Student: The target is a Halomonas phage tail assembly protein: MDEHGTPEYLTYSGDGHCDIELDRMVTLASGVEVGALRMREPTVEDQVRHDEAKGSEAAKEIATMAHLCEMSPDDIKRLPLKSYKRLQEAYQGFLL
The starting binder is a nanobody, numbered sequentially along its chain: QVQLQESGGGLVQPGGSLRLSCAASGLTFSIKAMGWFRQAPGKEREFVAMIFRRTGLTDYADSVKGRFTISRDNGKNTVYLQMDSLKPEDTAVYYCAAGSYLSQYYREPERYDSWGQGTQVTVSS

Co-folded model of the target and the binder:
Amino acid sequence: MDEHGTPEYLTYSGDGHCDIELDRMVTLASGVEVGALRMREPTVEDQVRHDEAKGSEAAKEIATMAHLCEMSPDDIKRLPLKSYKRLQEAYQGFLL
Amino acid sequence: QVQLQESGGGLVQPGGSLRLSCAASGLTFSIKAMGWFRQAPGKEREFVAMIFRRTGLTDYADSVKGRFTISRDNGKNTVYLQMDSLKPEDTAVYYCAAGSYLSQYYREPERYDSWGQGTQVTVSS
């Protein structure tokens, strides 16, 4: 946590993005390794898309995270849970 | 603004080694990642290696894995590229790059907002 209550691995920018640092290199579905992700701020349209999507709540959340990070649902499914938790924290930080 | 200064290029025989350095100055607190790209005559600029500033995680192009090592000086804004087992195909101008934001697309040169002037590496056959 920094002095503002934001985890040190999250950086929110003035242009509506959050940089999410990972604790390890992770391999995406394409085989590409990455050490960071970038999430855009969710909009009402994103919430509507989520609410109207079909599937389990878990599948809908994964699809939303994928869309916000310009990734595929398969990319998200391959993340370690620790990395996925960071995406959830980044998303919640936009709502505060 | 961030300024980058490369050094350490030169002429080397195949199988030889070189060590490149890149020193950053200016608004260096904004740097989130630093890396190296190269451009051979008649070719597009290609990714070589990068290091995430806070975590120290690294990544490499497949063509240099096991031969090149990126590192940094602790507490300073200098990165190094140790190049071992050099081949004629490594001949290129090597550019240092720094980025002020992160994403999964860090192998793309467009994700870096500061660049050095380049240093020539020539591996003569």
Where do they meet?

Tutor: The binder's CDR3 lies along the target's strand residues V34 to R38, reaching D19, C69 and E70. CDR2 meets target E21, R24 and M25, and CDR1 reaches T11. All structures and binding effects here are computed, not measured.

Student: After Y101S in CDR3, does the binder bind more or less avidly?

Tutor: More avidly, the prediction suggests, making this the running best. The tyrosine rests against target R38, while serine only grazes R38 and D19. Binder Y105 gains a hydrogen bond to target E70, so shedding the ring may let the loop settle.

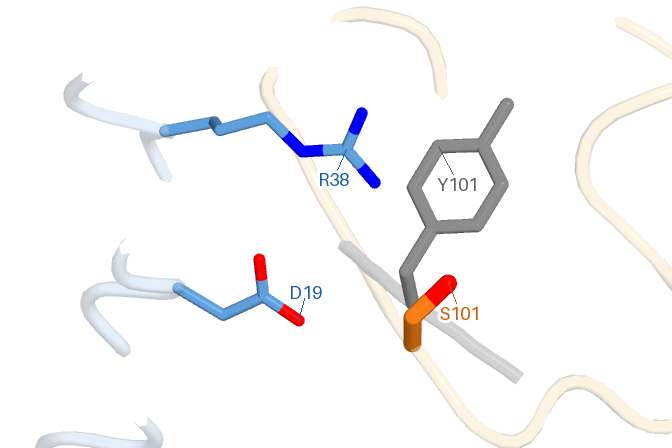
Y101S beside target D19 and R38, with the old side chain gray, the new one orange and target residues blue. The close-ups each come from a single predicted structure, whose polar contacts are dashed; only those that persist from model to model count as bonds in the text.

Student: Is the K32L variant, in CDR1, a weaker or stronger partner?

Tutor: Much weaker, as modelled. Lysine hydrogen-bonds to target T11, which leucine's side chain cannot do, and no reliable complex emerges.

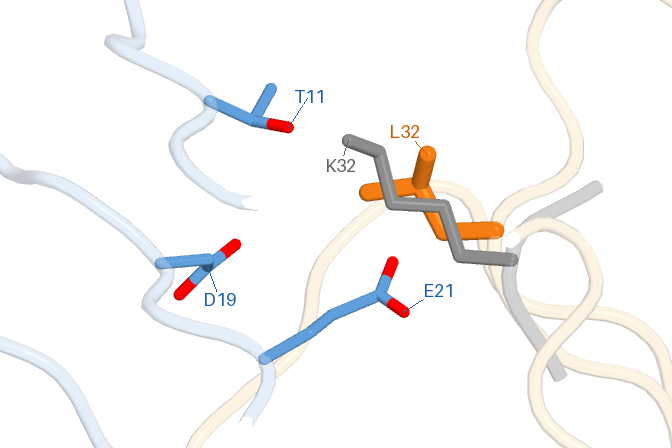
K32L with target T11, D19 and E21.

Student: If we make S103A in CDR3, do we lose affinity?

Tutor: Yes, predicted affinity falls sharply. Alanine still touches target R38, but binder Q104 loses its hydrogen bonds to the backbone of target A36 and R38, and binder R54 leaves target Y9. Serine's hydroxyl may help hold the loop's shape.

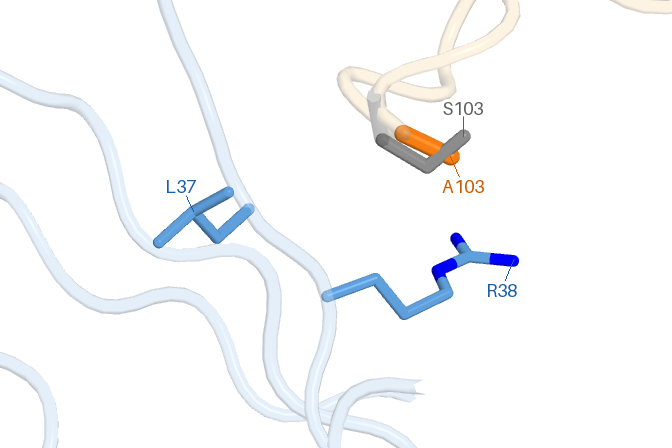
S103A with target L37 and R38.

Student: Does R107G in CDR3 weaken binding?

Tutor: Yes, it is predicted to. Arginine hydrogen-bonds to the backbone of target E33. Glycine makes no lasting contact and may also loosen the loop.

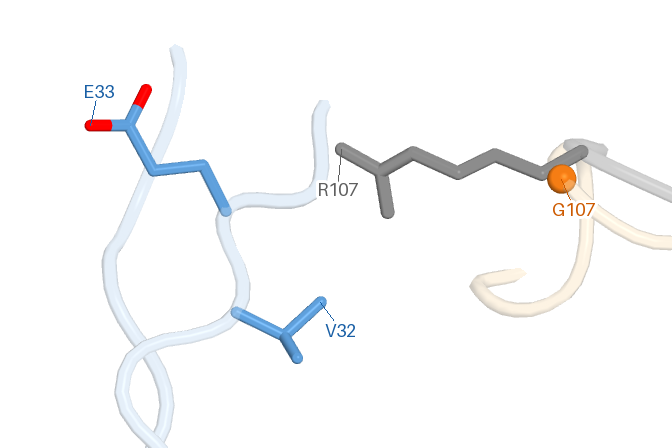
R107G with target V32 and E33.

Student: After K32R with L57F in CDR2, how well does this binder bind?

Tutor: Far less well, by prediction, with no dependable placement. Lysine bonds to target T11, and leucine nestles against target R24 and M25. Both replacements are bulkier and may not fit, but neither is tested alone.

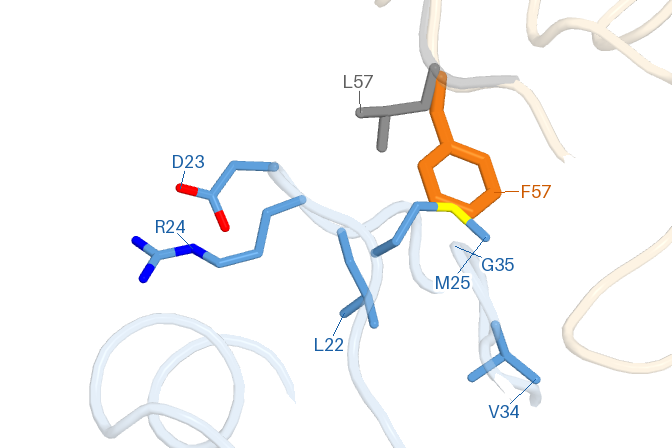
L57F, overlaid on the earlier design's pose, near target R24 and M25.

Student: Evaluate D59G in CDR2: better binder, worse, or equivalent?

Tutor: A better predicted binder, and the running best now carries Y101S and D59G. Aspartate touches target M25 but, in the starting design, sits near the equally negative target E33. Glycine only brushes M25, and binder Y106 now leans on E33. Relief of charge repulsion is a plausible reason.

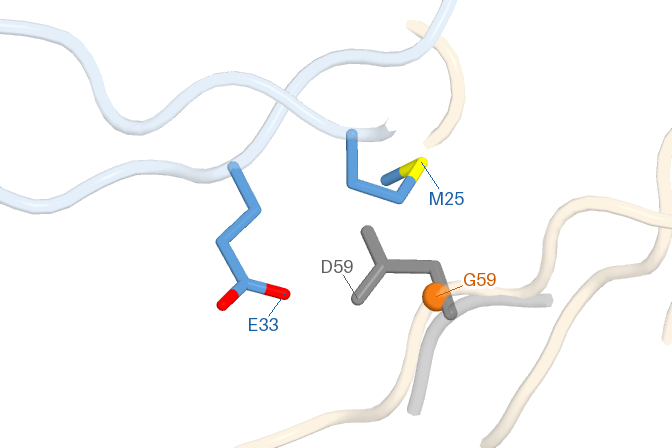
D59G with target M25 and E33.

Student: After Q104V in CDR3, is binding more or less avid?

Tutor: Much less avid, the modelling suggests. Glutamine lies against target V34 and L37, pairs backbone to backbone with A36, and hydrogen-bonds to the backbone of R38 and C69. Valine keeps only the nonpolar contacts, and binder S103 loses target R38. Those bonds seem to anchor the loop.

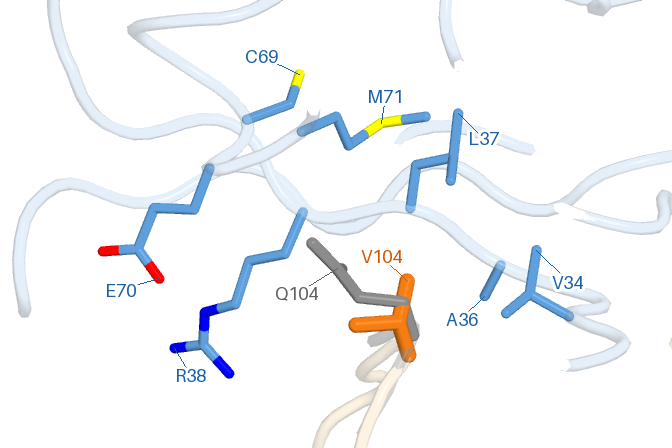
Q104V with target V34, A36, L37, R38 and C69.

Student: Is F52D in CDR2 a weaker or stronger partner?

Tutor: Far weaker, in the prediction. Phenylalanine covers target G35 and A36, whose small size leaves a surface suited to a ring. Aspartate offers charge instead of cover, and no credible complex results.

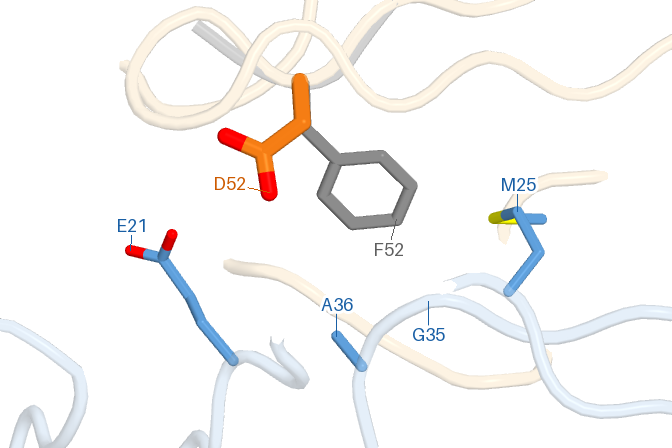
F52D, overlaid on the earlier design's pose, near target G35 and A36.

Student: If we make S103N, do we lose affinity?

Tutor: Yes, computed affinity falls. Serine sits against target R38, whereas asparagine merely skims A36, L37 and R38. Taken with alanine, this suggests the position needs both small size and polarity.

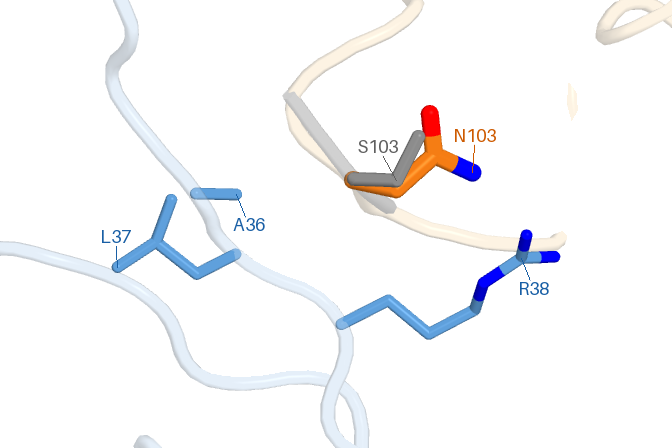
S103N with target A36, L37 and R38.

Student: Does Q104M weaken binding?

Tutor: Yes, in the model it does. Methionine keeps target V34, L37 and the backbone pairing with A36, and adds contact with E70 and M71. Like valine, though, it loses the bonds to R38 and C69. Extra nonpolar contact apparently cannot replace glutamine's amide.

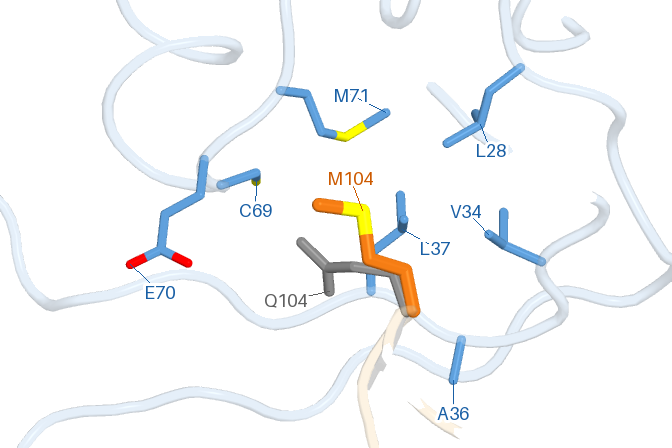
Q104M with target V34, A36, L37, C69, E70 and M71.

Student: After L102M and Y106F in CDR3, how well does it bind?

Tutor: Less well, we expect. Methionine keeps leucine's backbone hydrogen bond to target D19 and its contact with E21, but loses A36. Phenylalanine touches target E33 and V34 without tyrosine's bond to the E33 backbone. Binder K32 also loses its bond to target T11. Either change could be responsible.

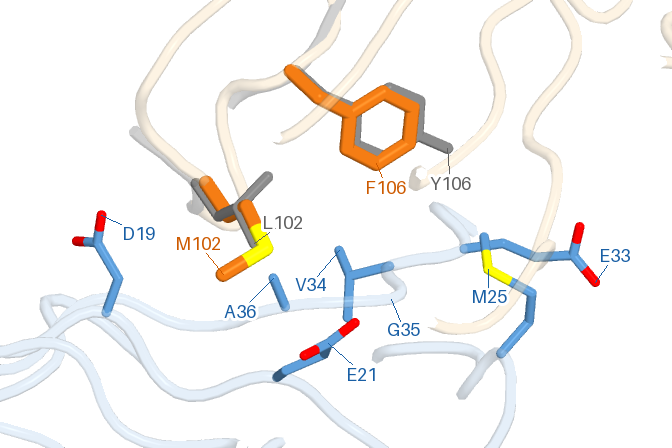
L102M and Y106F with target D19, E21, E33, V34 and A36.

Student: Evaluate A33L in CDR1 with Y106M: better, worse, or equivalent?

Tutor: Better, by prediction, so both join the running best. Binder position 33 has no persistent target contact before or after, and methionine gives up tyrosine's hold on target E33. The contacts don't explain the gain, and neither change can be credited alone.

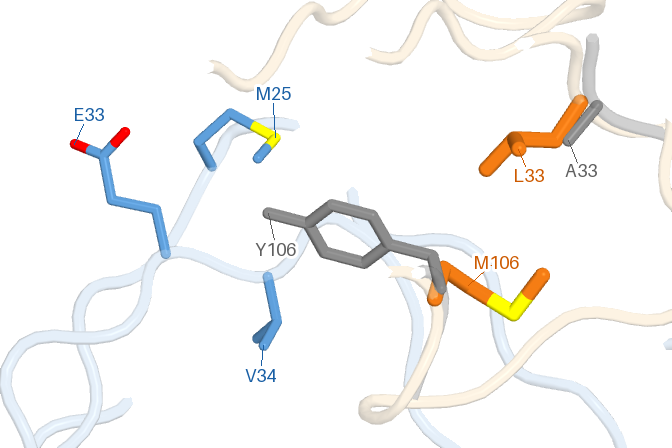
Y106M and A33L with target M25, E33 and V34.

Student: After L102Y, does it bind more or less avidly?

Tutor: Far less avidly, as computed, and its position on the target becomes uncertain. Leucine fits against target E21 and A36 while its backbone bonds to D19. A rigid ring may be too large there.

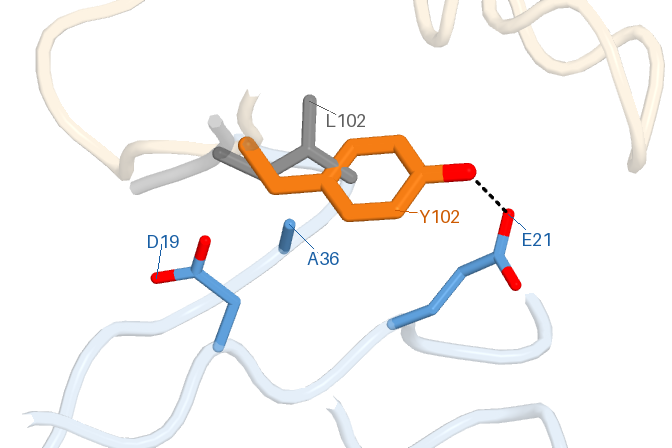
L102Y with target D19, E21 and A36.

Student: Is R54L in CDR2, together with S103A, a weaker or stronger partner?

Tutor: A much weaker predicted partner, with no trustworthy complex. Arginine touches target Y9 and, despite the positive R86 nearby, forms a salt bridge with E21 that leucine cannot make. But S103A already does heavy damage alone, so the cost of R54L is unclear.

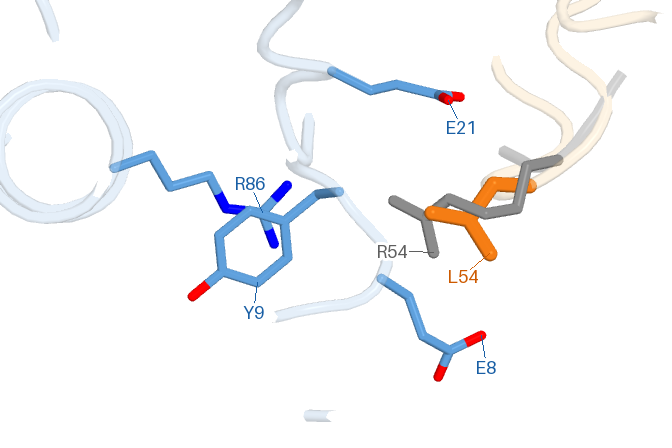
R54L with target Y9, E21 and R86.

Student: If we make F52V and T58M in CDR2, do we lose affinity?

Tutor: Yes, modelled affinity drops. Valine loses phenylalanine's contact with target G35 and A36, while binder position 58 only grazes target M25 either way. Binder M106 now reaches G35 and A36, and binder M50 meets M25, but binder R54 leaves target Y9. The missing ring is the likelier cause, though it isn't isolated.

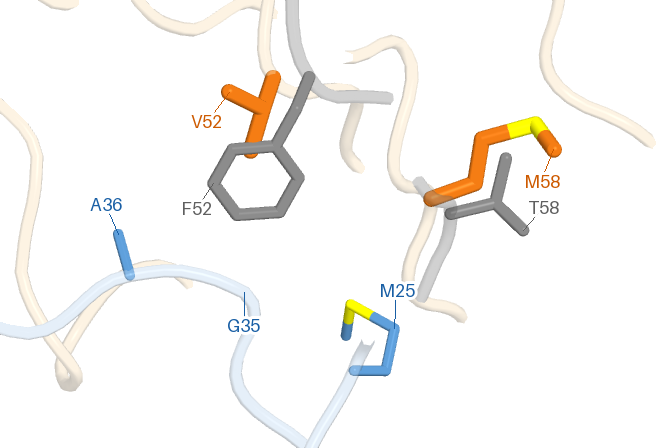
F52V and T58M with target M25, G35 and A36.

Student: Does R54I with S103L weaken binding?

Tutor: Yes, greatly, according to the prediction, which finds no convincing arrangement. Isoleucine cannot form arginine's salt bridge with target E21, and leucine puts nonpolar bulk where serine meets target R38. Either could account for it.

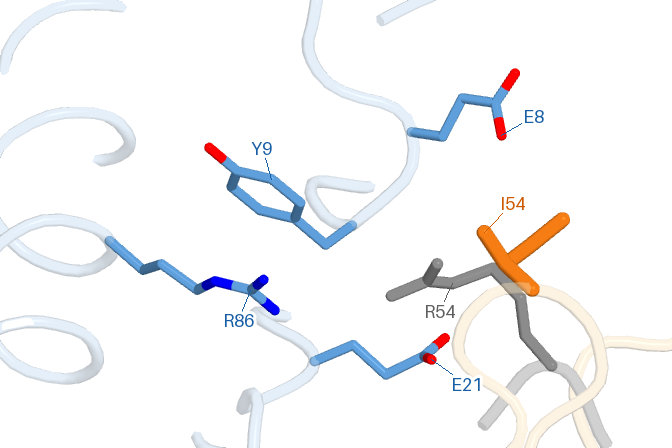
R54I with target Y9, E21 and R86.

Student: Which design is best overall?

Tutor: The one carrying A33L, D59G, Y101S and Y106M: QVQLQESGGGLVQPGGSLRLSCAASGLTFSIKLMGWFRQAPGKEREFVAMIFRRTGLTGYADSVKGRFTISRDNGKNTVYLQMDSLKPEDTAVYYCAAGSSLSQYMREPERYDSWGQGTQVTVSS
It is predicted to bind far better than the start, with a confidently modelled interface. Its framework K65 forms a salt bridge with target E33, and its R107 now rests against target V32.

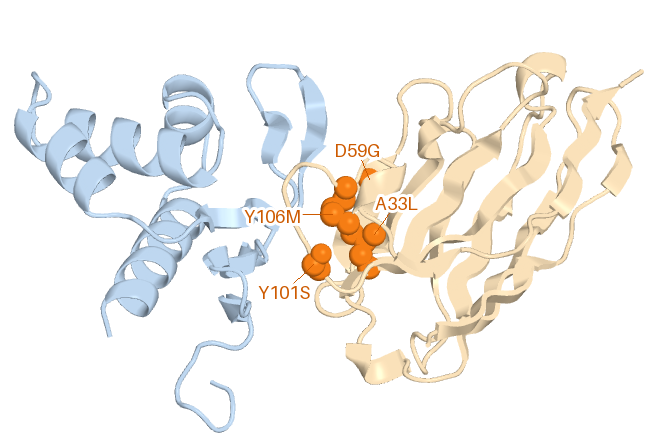
The final complex, target pale blue and binder pale orange, with side chains that differ from the start as orange spheres.

Student: What does this target want from a binder?

Tutor: In CDR3, the predictions favor glutamine at 104 to bond with the target's backbone, a small polar serine at 103 beside target R38, and leucine at 102 against target E21 and A36. They also favor keeping binder R107, and Y105 with its bond to target E70.

Elsewhere they favor lysine at 32 for target T11 and an aromatic ring at 52 over target G35 and A36. Binder R54, paired with target E21, and L57, against target M25, look worth keeping, though neither is changed alone.

Small residues are preferred at 59 and 101, and tyrosine at 106 is dispensable, at least alongside A33L. The predictions argue against negative charge at 52 or 59, a ring at 102, and nonpolar replacements at 32, 103 or 104.